How does a small helical protein hold on to a surface that is greasy in the middle and charged or polar at its edge? That is the problem posed by the aryl carrier domain from Corynebacterium. At the chosen site, the target offers Ile34, Leu37, Ala38, Ile52 and Leu56 as oily ground. Asn32, Ser33, Asn53 and Ser57 add polar groups, and Glu40 and Glu41 bring negative charge. A binder has to cover the oil without burying charge that has no partner.

Every structure and every binding effect described here is computed; none has been measured.

The target chain reads: MTYQQSIILHFLSDLFDDEVQPGDNFIDLGGNSITALALEEQLAQKGIQVSINEILSEPIGEWGKRDA

The binder is a 77-residue minibinder, and the first design reads: SPTTKEQIIHKVAMIAVRGKLDDLIVKLKQLAKAYEAGDSRRALSILEEVVREFPGQVSQEDLEALKSLLEKLKKEV

Predicted structure:
Amino acid sequence: MTYQQSIILHFLSDLFDDEVQPGDNFIDLGGNSITALALEEQLAQKGIQVSINEILSEPIGEWGKRDA
Amino acid sequence: SPTTKEQIIHKVAMIAVRGKLDDLIVKLKQLAKAYEAGDSRRALSILEEVVREFPGQVSQEDLEALKSLLEKLKKEV
Repeated sequence: MTYQQSIILHFLSDLFDDEVQPGDNFIDLGGNSITALALEEQLAQKGIQVSINEILSEPIGEWGKRDA
Repeated sequence: SPTTKEQIIHKVAMIAVRGKLDDLIVKLKQLAKAYEAGDSRRALSILEEVVREFPGQVSQEDLEALKSLLEKLKKEV
């Protein structure tokens, strides 16, 4: 687990007041498209680039993987 | 139950993500910013652009759902 991934998981655990796993999906945890857009901005403020596409469609452990 | 704003944002977001429509993601962000600013007239204008500009890129069912939400928003502005 990368440093960035641990920051994301910790932030989301606080947000949902629950333990969040890399295999979880944001929508399944109770997120919605409005909170996903806010989350994208909040993570960017922390220097973490995760797109709205990733937040809405990828398991959390896959977020921020921008390899070529 | 979800507000008109929530229904619109959700529907546009799901269409854009499932269809991988990057141009629609741009509209989604503009729409969210209009709502954040409380600018319902701008939100209406942006949703009208979506309905006008994306009909060949979305299913007929999704287009009709967007048109229905557009009419609902017109009544609330």

How does this first design sit on the target? Its helix 1 lays Glu6 and Ile9 against Ile34, with Ile9 also touching Ser33. His10 hydrogen-bonds to Ser33, Met14 covers Leu56, and Val17 rests on Asn53 and Leu56. From helix 2, Ile25 meets Ile52, Leu28 meets Leu37, and Lys29 forms a salt bridge with Glu40. Binder Glu36 lies close to target Glu41, like charge near like. This design is the first current lead, and each mutant below is built from the current lead and compared with it.

## Positions 6 and 29

What happens with Glu6Gln + Lys29Glu, which removes one negative charge and reverses a positive one? Computed binding goes down by a large margin, and the lead stays. In the lead, Glu6 lies against Ile34 and Lys29 pairs with Glu40; the mutant has no placement reliable enough to read contacts from. A likely reason is that Glu29 would set a negative charge against the negative Glu40.

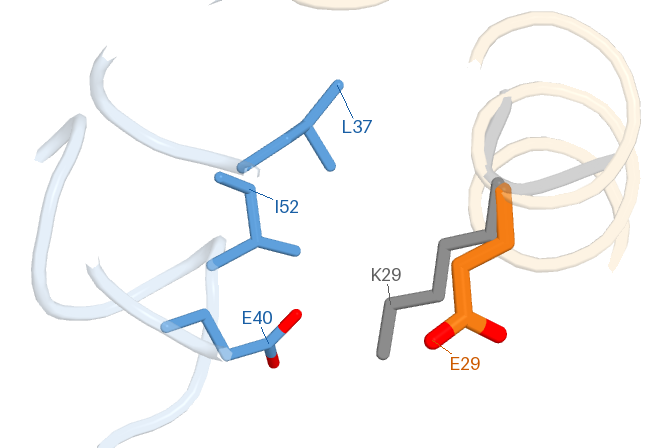
Lys29Glu beside target Leu37, Glu40 and Ile52, with the old side chain gray, the new one orange and the target's residues blue, laid onto the earlier design's pose. In every panel, a dashed line is a polar contact in that particular model; the text follows the consensus of the predictions, so the two can differ.

## Positions 10 and 20

Can an aromatic ring at helix 1 stand in for histidine, in His10Phe + Lys20Gly? Computed binding is essentially unchanged, so the lead stays. The binder settles differently, though: His10 gives up its hydrogen bond to Ser33, and Phe10 lies against target Leu15, Phe16, Phe26 and Thr35. Residue 20, in a loop, has no steady contact either way. Phenylalanine cannot hydrogen-bond through its side chain, which may be why it ends up among oily residues instead.

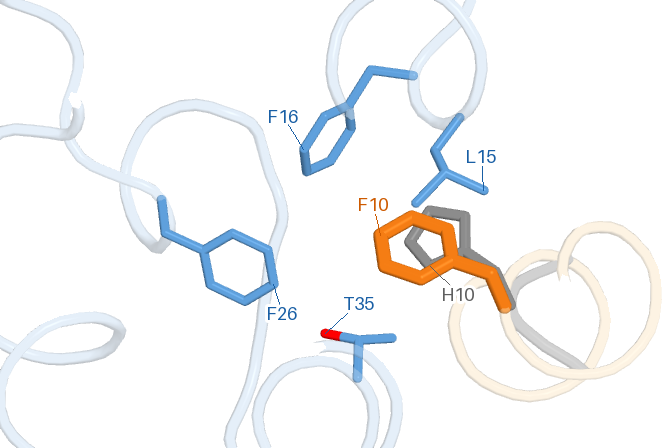
His10Phe near target Leu15, Phe16, Phe26 and Thr35, with the old binder laid onto the new pose.

## Positions 6, 13 and 28

Does the site accept Glu6Asp + Ala13Leu + Leu28Arg? This mutant is predicted to impair binding severely, and the lead is kept. Before the change, Glu6 touches Ile34, Ala13 only grazes Ser33 and Leu56, and Leu28 covers Leu37. Afterwards the modelled complex is too uncertain to show what replaces them. Arginine probably suits the oily Leu37 poorly, but the three replacements cannot be told apart.

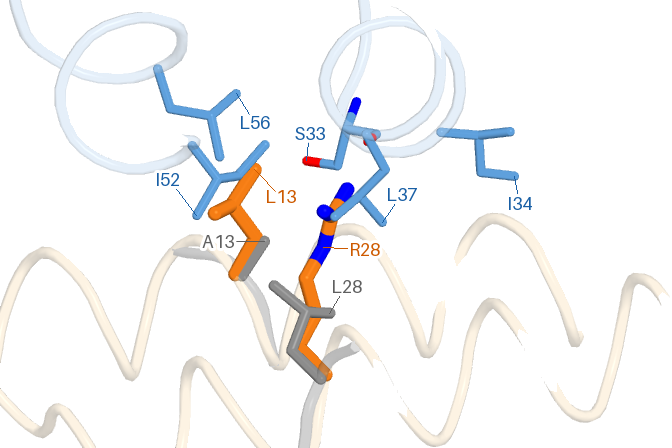
Leu28Arg and Ala13Leu with target Ser33, Ile34, Leu37, Ile52 and Leu56, laid onto the earlier design's pose.

## Positions 6 and 29 again

If a negative residue 29 faces Glu40 badly, is an uncharged, oily one any easier, as in Glu6Gln + Lys29Ile? Computed binding again falls far below the lead, which stands. The salt bridge from Lys29 to Glu40 and the contact from Glu6 to Ile34 have no dependable successors. Isoleucine offers Glu40 neither charge nor a hydrogen bond, a plausible part of the loss, although Glu6Gln is present here too.

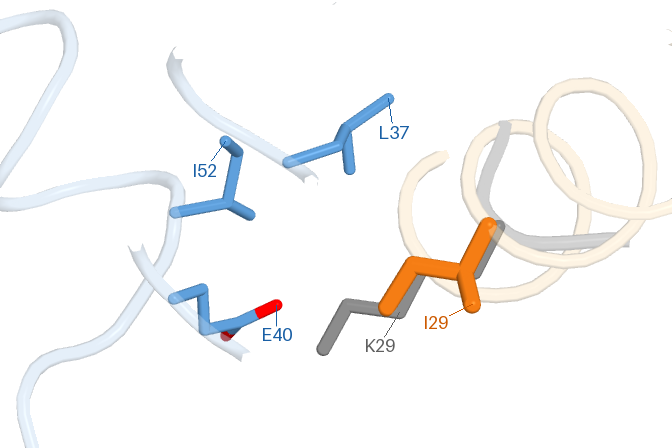
Lys29Ile beside target Leu37, Glu40 and Ile52, laid onto the earlier design's pose.

## Positions 9, 14 and 22

How much do modest changes of shape and polarity matter in Ile9Leu + Met14Gln + Asp22Glu? A great deal, by the computation: predicted binding drops steeply and the lead remains. Ile9 had touched Ser33 and Ile34, Met14 had covered Leu56, and Asp22 had only a faint contact with Asn53. None of these can be traced in the mutant. Polar glutamine is perhaps a poor cover for Leu56, but the test does not isolate it.

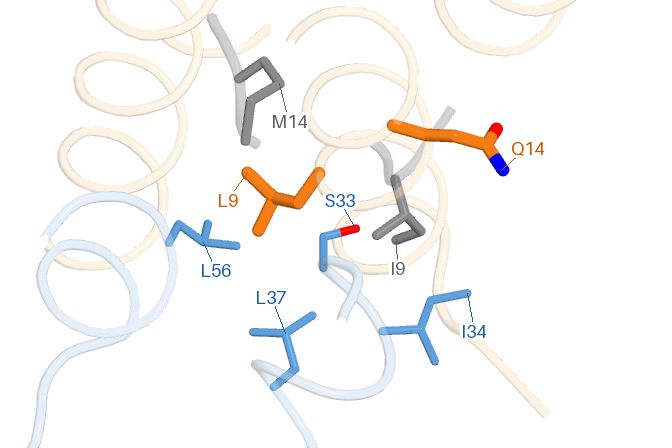
Ile9Leu and Met14Gln with target Ser33, Ile34, Leu37 and Leu56.

## Positions 17 and 28

What do Val17Asp + Leu28Phe do to two oily contacts at once? Together they are predicted to impair binding greatly, so the lead is unchanged. Val17 rests on Asn53 and Leu56 in the lead, and Leu28 on Leu37; the mutant's position on the target is not settled enough to compare. Aspartate would bring charge towards oily Leu56, which may hurt, while the larger Phe28 may not fit where leucine did.

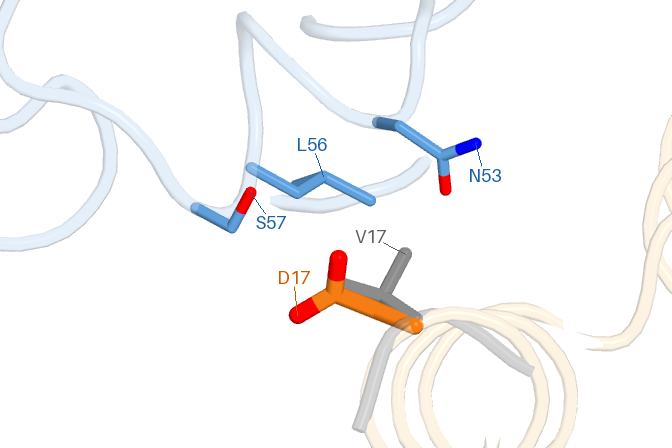
Val17Asp with target Asn53, Leu56 and Ser57, laid onto the earlier design's pose.

## Positions 6, 9 and 10

Can one stretch of helix 1 take Glu6Gln + Ile9Met + His10Asn? Computed binding goes down clearly, though less drastically than in the mutants with large losses, and the lead holds. Glu6 and Ile9 both touch Ile34 in the lead, and His10 hydrogen-bonds to Ser33. No trustworthy contacts emerge for the new residues. Asparagine can still hydrogen-bond, so polarity alone does not explain the result.

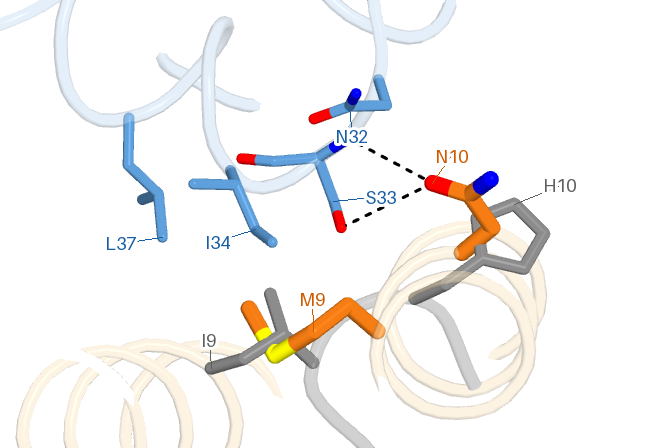
Ile9Met and His10Asn with target Asn32, Ser33, Ile34 and Leu37.

## Positions 5, 10 and 20

Does an oily residue 5 add anything to the phenylalanine seen earlier, in Lys5Met + His10Phe + Lys20Gly? Computed binding stays level with the lead, which is not replaced. The binder again takes the other placement, with Phe10 against target Leu15, Phe16, Phe26 and Thr35 rather than His10 bonded to Ser33. Lys5 had a faint contact with Ile34, and Met5 has no steady one. That fits a side chain with little part in the interface.

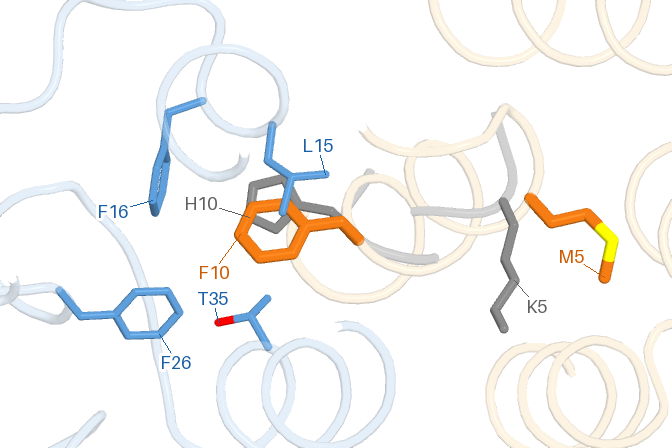
His10Phe and Lys5Met near target Leu15, Phe16, Phe26 and Thr35, with the old binder laid onto the new pose.

## Positions 17, 28 and 29

What if helix 2 turns small and polar while helix 1 gains bulk, with Val17Leu + Leu28Ser + Lys29Ser? The mutant is predicted to bind much more weakly, and the lead carries on. It puts at risk Val17 on Asn53 and Leu56, Leu28 on Leu37, and the Lys29 salt bridge to Glu40, and the model finds no firm arrangement in their place. Serine is likely too small and polar to cover Leu37, and it has no charge to offer Glu40.

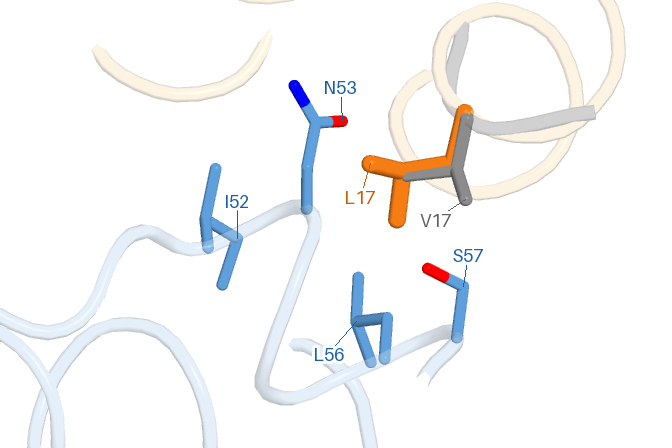
Val17Leu with target Ile52, Asn53, Leu56 and Ser57, laid onto the earlier design's pose.

## Positions 10 and 13

Does Phe10 still hold its own when its neighbourhood changes, in His10Phe + Ala13Gln? Computed binding falls a long way, and the lead is retained. His10 bonds to Ser33 in the lead, and Ala13 makes slight contact with Ser33 and Leu56; the mutant's contacts cannot be read with confidence. Since Phe10 was tolerated in two other mutants, the longer, polar Gln13 is a reasonable suspect, though not a proven one.

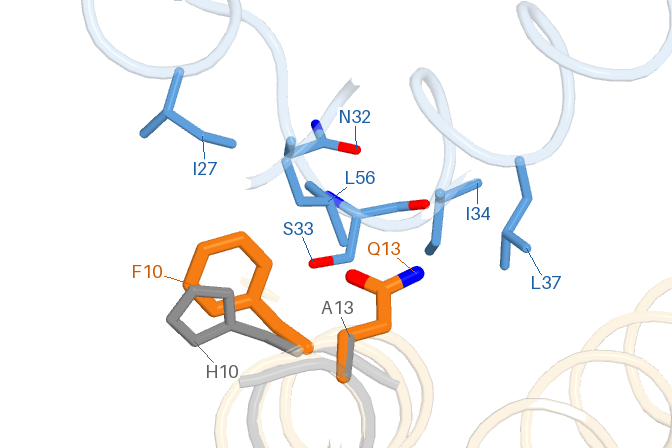
His10Phe and Ala13Gln with target Ile27, Asn32, Ser33, Ile34, Leu37 and Leu56, laid onto the earlier design's pose.

## Positions 6 and 32

What does a large ring on helix 2 do, in Glu6Asp + Ala32Phe? Computed binding goes up, and this mutant becomes the current lead, carrying Asp6 and Phe32 forward. Ala32 made only marginal contact with Leu37, whereas Phe32 covers both Leu37 and Ala38. Asp6 touches Ile34 more lightly than Glu6 did, and Met14 loses Leu56. The gain plausibly comes from the larger oily surface at 32, but the two replacements were not tested separately.

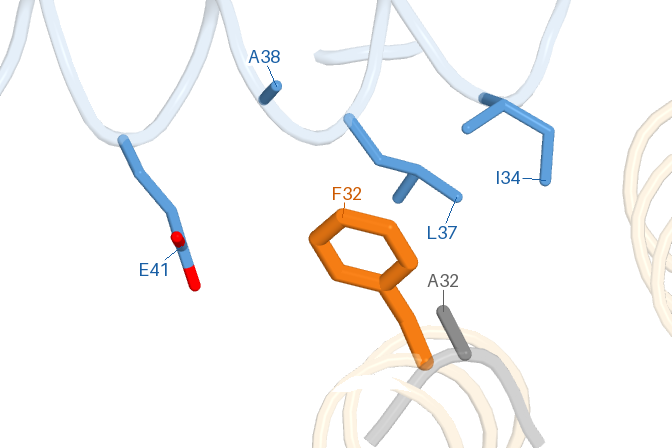
Ala32Phe with target Ile34, Leu37, Ala38 and Glu41.

## Positions 10, 17 and 32

Is leucine an adequate substitute for the new ring, in His10Phe + Val17Tyr + Phe32Leu? Predicted binding is far poorer than the lead's, and Phe32 stays. The lead has His10 bonded to Ser33, Val17 on Asn53, and Phe32 on Leu37 and Ala38; nothing equivalent can be assigned to the mutant. Leucine is oily but lacks the flat ring, and tyrosine is much bulkier than valine, so either could contribute.

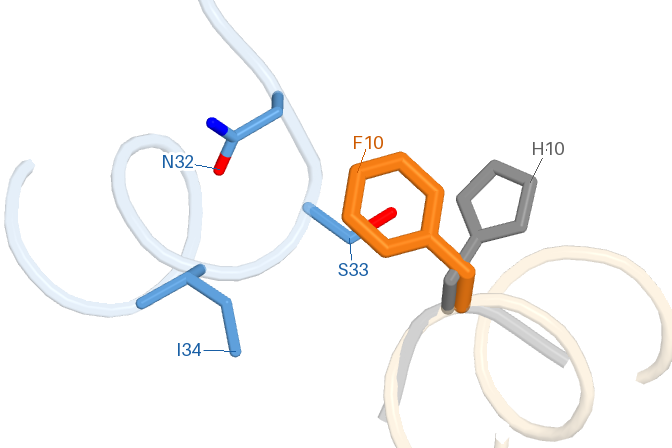
His10Phe with target Asn32, Ser33 and Ile34, laid onto the earlier design's pose.

## Positions 25, 33 and 36

How does the charged side of helix 2 respond to Ile25Leu + Lys33Asp + Glu36Phe? Badly, according to the model: computed binding drops by a large amount and the lead survives. There, Ile25 touches Ile52, Lys33 forms a salt bridge with Glu41, and Glu36 sits near that same Glu41. The mutant yields no reliable set of contacts. Asp33 would turn an attraction to Glu41 into a repulsion, a probable cost.

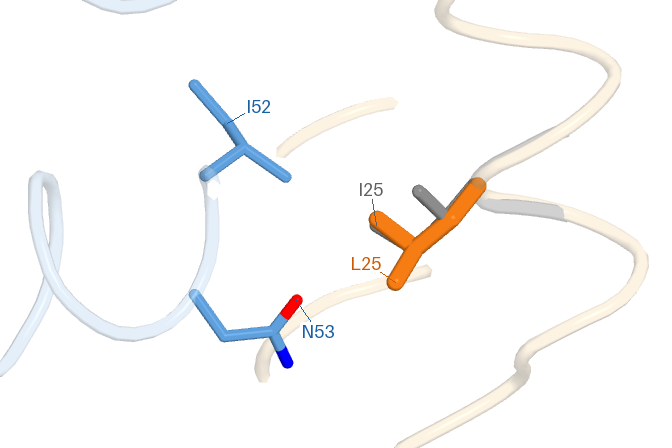
Ile25Leu with target Ile52 and Asn53, laid onto the earlier design's pose.

## Positions 13, 28 and 33

Does keeping the positive charge at 33 help when its neighbours change, in Ala13Leu + Leu28Glu + Lys33Arg? The combination is predicted to impair binding heavily, leaving the lead in place. Ala13 has only a slight contact with Ser33 and Leu56, Leu28 covers Leu37, and Lys33 pairs with Glu41. Where their replacements would lie remains unclear. Arg33 keeps the charge, so the likelier trouble is charged Glu28 facing oily Leu37, or the extra bulk of Leu13.

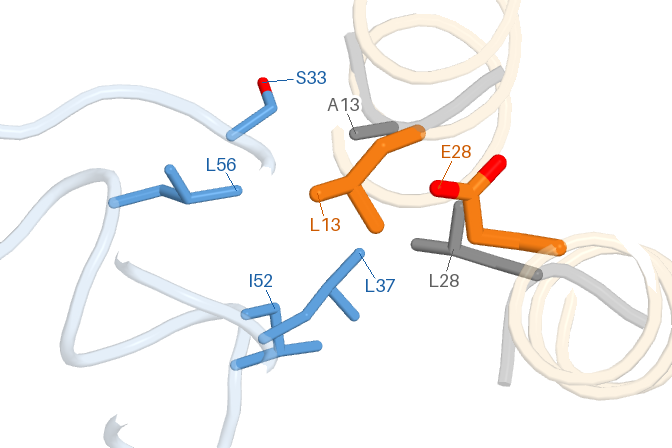
Ala13Leu and Leu28Glu with target Ser33, Leu37, Ile52 and Leu56.

## Positions 5, 14 and 20

Can residues away from the target matter, as in Lys5Glu + Met14Asp + Lys20Gly? Computed binding goes up, and the mutant becomes the current lead, now with Glu5, Asp14 and Gly20. None of the three has a steady target contact before or after. Elsewhere, His10 exchanges its hydrogen bond to Ser33 for contact with Ile34. The contacts do not show why this is better, nor which replacement is responsible.

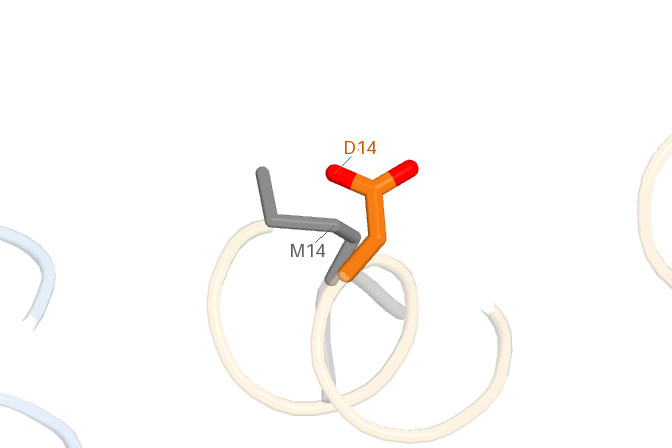
Met14Asp, with no target residue close enough to be drawn.

## Positions 29 and 43

Is there an alternative to lysine opposite Glu40, in Lys29His + Ala43Phe? This mutant is predicted to improve binding and becomes the current lead, with His29 and Phe43 kept. Lys29's salt bridge gives way to a hydrogen bond from His29 to Glu40, along with close contact against it. Phe43, on helix 3, has no steady target contact, as was true of Ala43. Histidine's ability to hydrogen-bond suits Glu40, but the share owed to Phe43 is unknown.

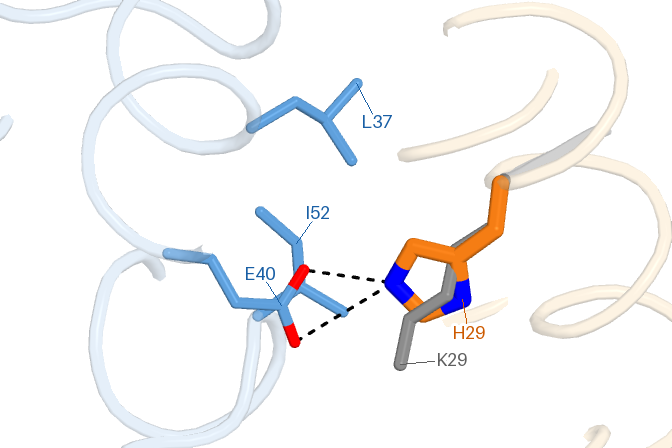
Lys29His with target Leu37, Glu40 and Ile52.

## Positions 32 and 35

What if both rings on helix 2 go, through Phe32Ile + Tyr35Glu? Computed binding sinks far below the lead, which keeps both rings. Phe32 covers Leu37 and Ala38, and Tyr35 lies against Ile34; the mutant offers no dependable view of either position. A charged Glu35 would be a poor match for oily Ile34, and Ile32 has less surface than phenylalanine.

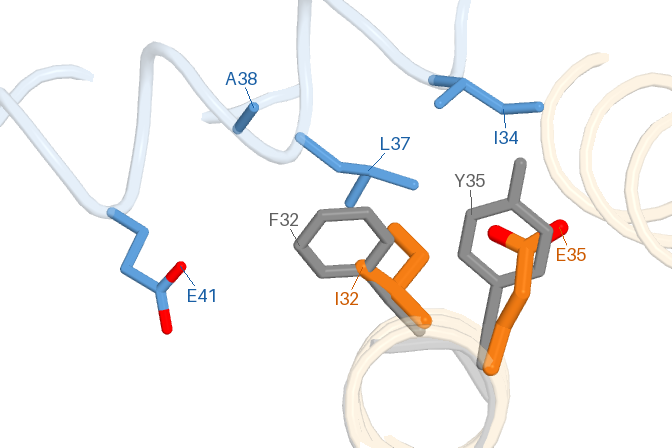
Phe32Ile and Tyr35Glu with target Ile34, Leu37, Ala38 and Glu41, laid onto the earlier design's pose.

## Positions 10 and 36

Does a long positive side chain work at 10, with a shorter acid at 36, in His10Arg + Glu36Asp? The pair is predicted to weaken binding considerably, and the lead is not displaced. His10 now touches Asn32, Ser33 and Ile34, and Glu36 remains near Glu41. No secure contacts can be given for the mutant. Arg10 may be too large and charged beside Ile34, while Asp36 keeps the like charge near Glu41 and so relieves nothing.

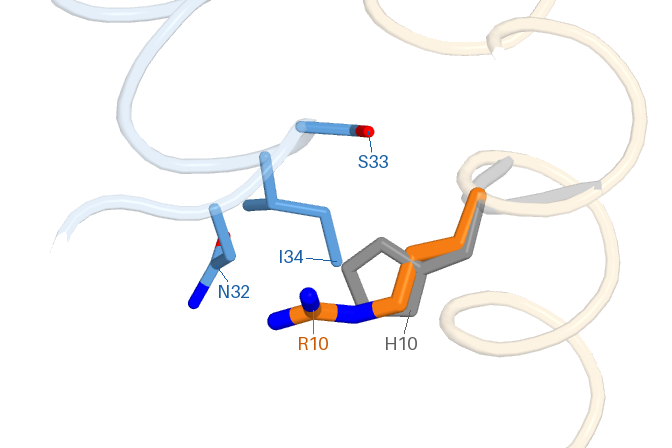
His10Arg with target Asn32, Ser33 and Ile34, laid onto the earlier design's pose.

## Positions 13 and 32

Will tyrosine, a ring with a hydroxyl, serve at 32 in Ala13Leu + Phe32Tyr? Computed binding goes down markedly, and the lead remains as it was. Phe32 rests on Leu37 and Ala38, and Ala13 lightly touches Ser33 and Leu56, but the mutant's own contacts are unresolved. The added hydroxyl may sit badly against oily residues, or Leu13 may be too bulky; the pair leaves this open.

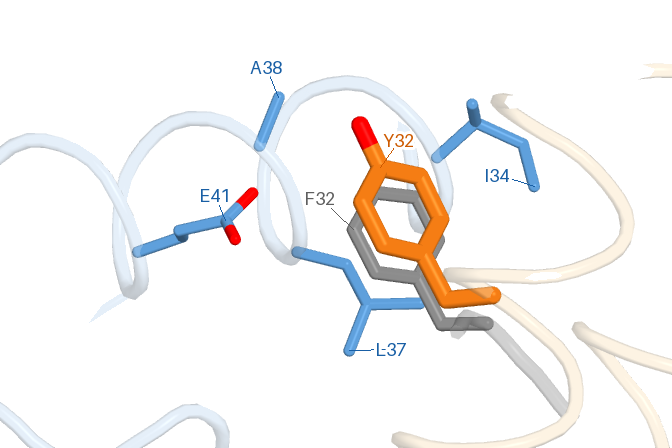
Phe32Tyr with target Ile34, Leu37, Ala38 and Glu41.

## The best design

Which design stands at the end? It is the lead formed by Lys29His + Ala43Phe, which also carries Glu5, Asp6, Asp14, Gly20 and Phe32. Its computed binding is far better than that of the first design, and its modelled interface is confident.

The final binder reads: SPTTEDQIIHKVADIAVRGGLDDLIVKLHQLFKAYEAGDSRRFLSILEEVVREFPGQVSQEDLEALKSLLEKLKKEV

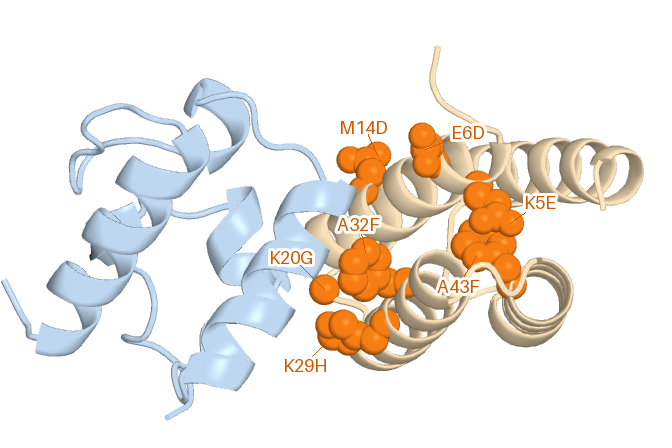
The whole final complex, with the target pale blue, the binder pale orange and the side chains that differ from the start shown as orange spheres.

## What this target wants from a binder

Which positions carry the interface? On helix 1, Asp6, Ile9 and His10 gather around target Ile34, and Val17 meets Asn53. On helix 2, Ile25 meets Ile52, Leu28 and Phe32 cover Leu37, Phe32 also reaches Ala38, and Tyr35 adds to the cover on Ile34. His29 and Lys33 answer Glu40 and Glu41.

What kind of side chain does each need? The predictions favor oily residues over the oily centre: leucine at 28 and phenylalanine at 32. Leucine, isoleucine and tyrosine at 32 all appear in mutants that fare far worse, though always with other replacements. Opposite Glu40, lysine or histidine is favored; glutamate, isoleucine and serine occur only in losing combinations. At 33, lysine pairs with Glu41, and the arginine result is clouded by its companions. Histidine looks safest at 10, since phenylalanine shifts the binder at best.

What is best avoided? The predictions speak against charge facing Leu37, negative charge facing Glu40 or Glu41, and anything larger than alanine at 13. They also favor leaving Ile9, Val17 and Ile25 alone, as even similar oily replacements there appear only in weaker mutants. Because replacements were always tested together, these are leanings rather than proofs. Glu36, close to Glu41, remains an open question: neither phenylalanine nor aspartate came with a gain.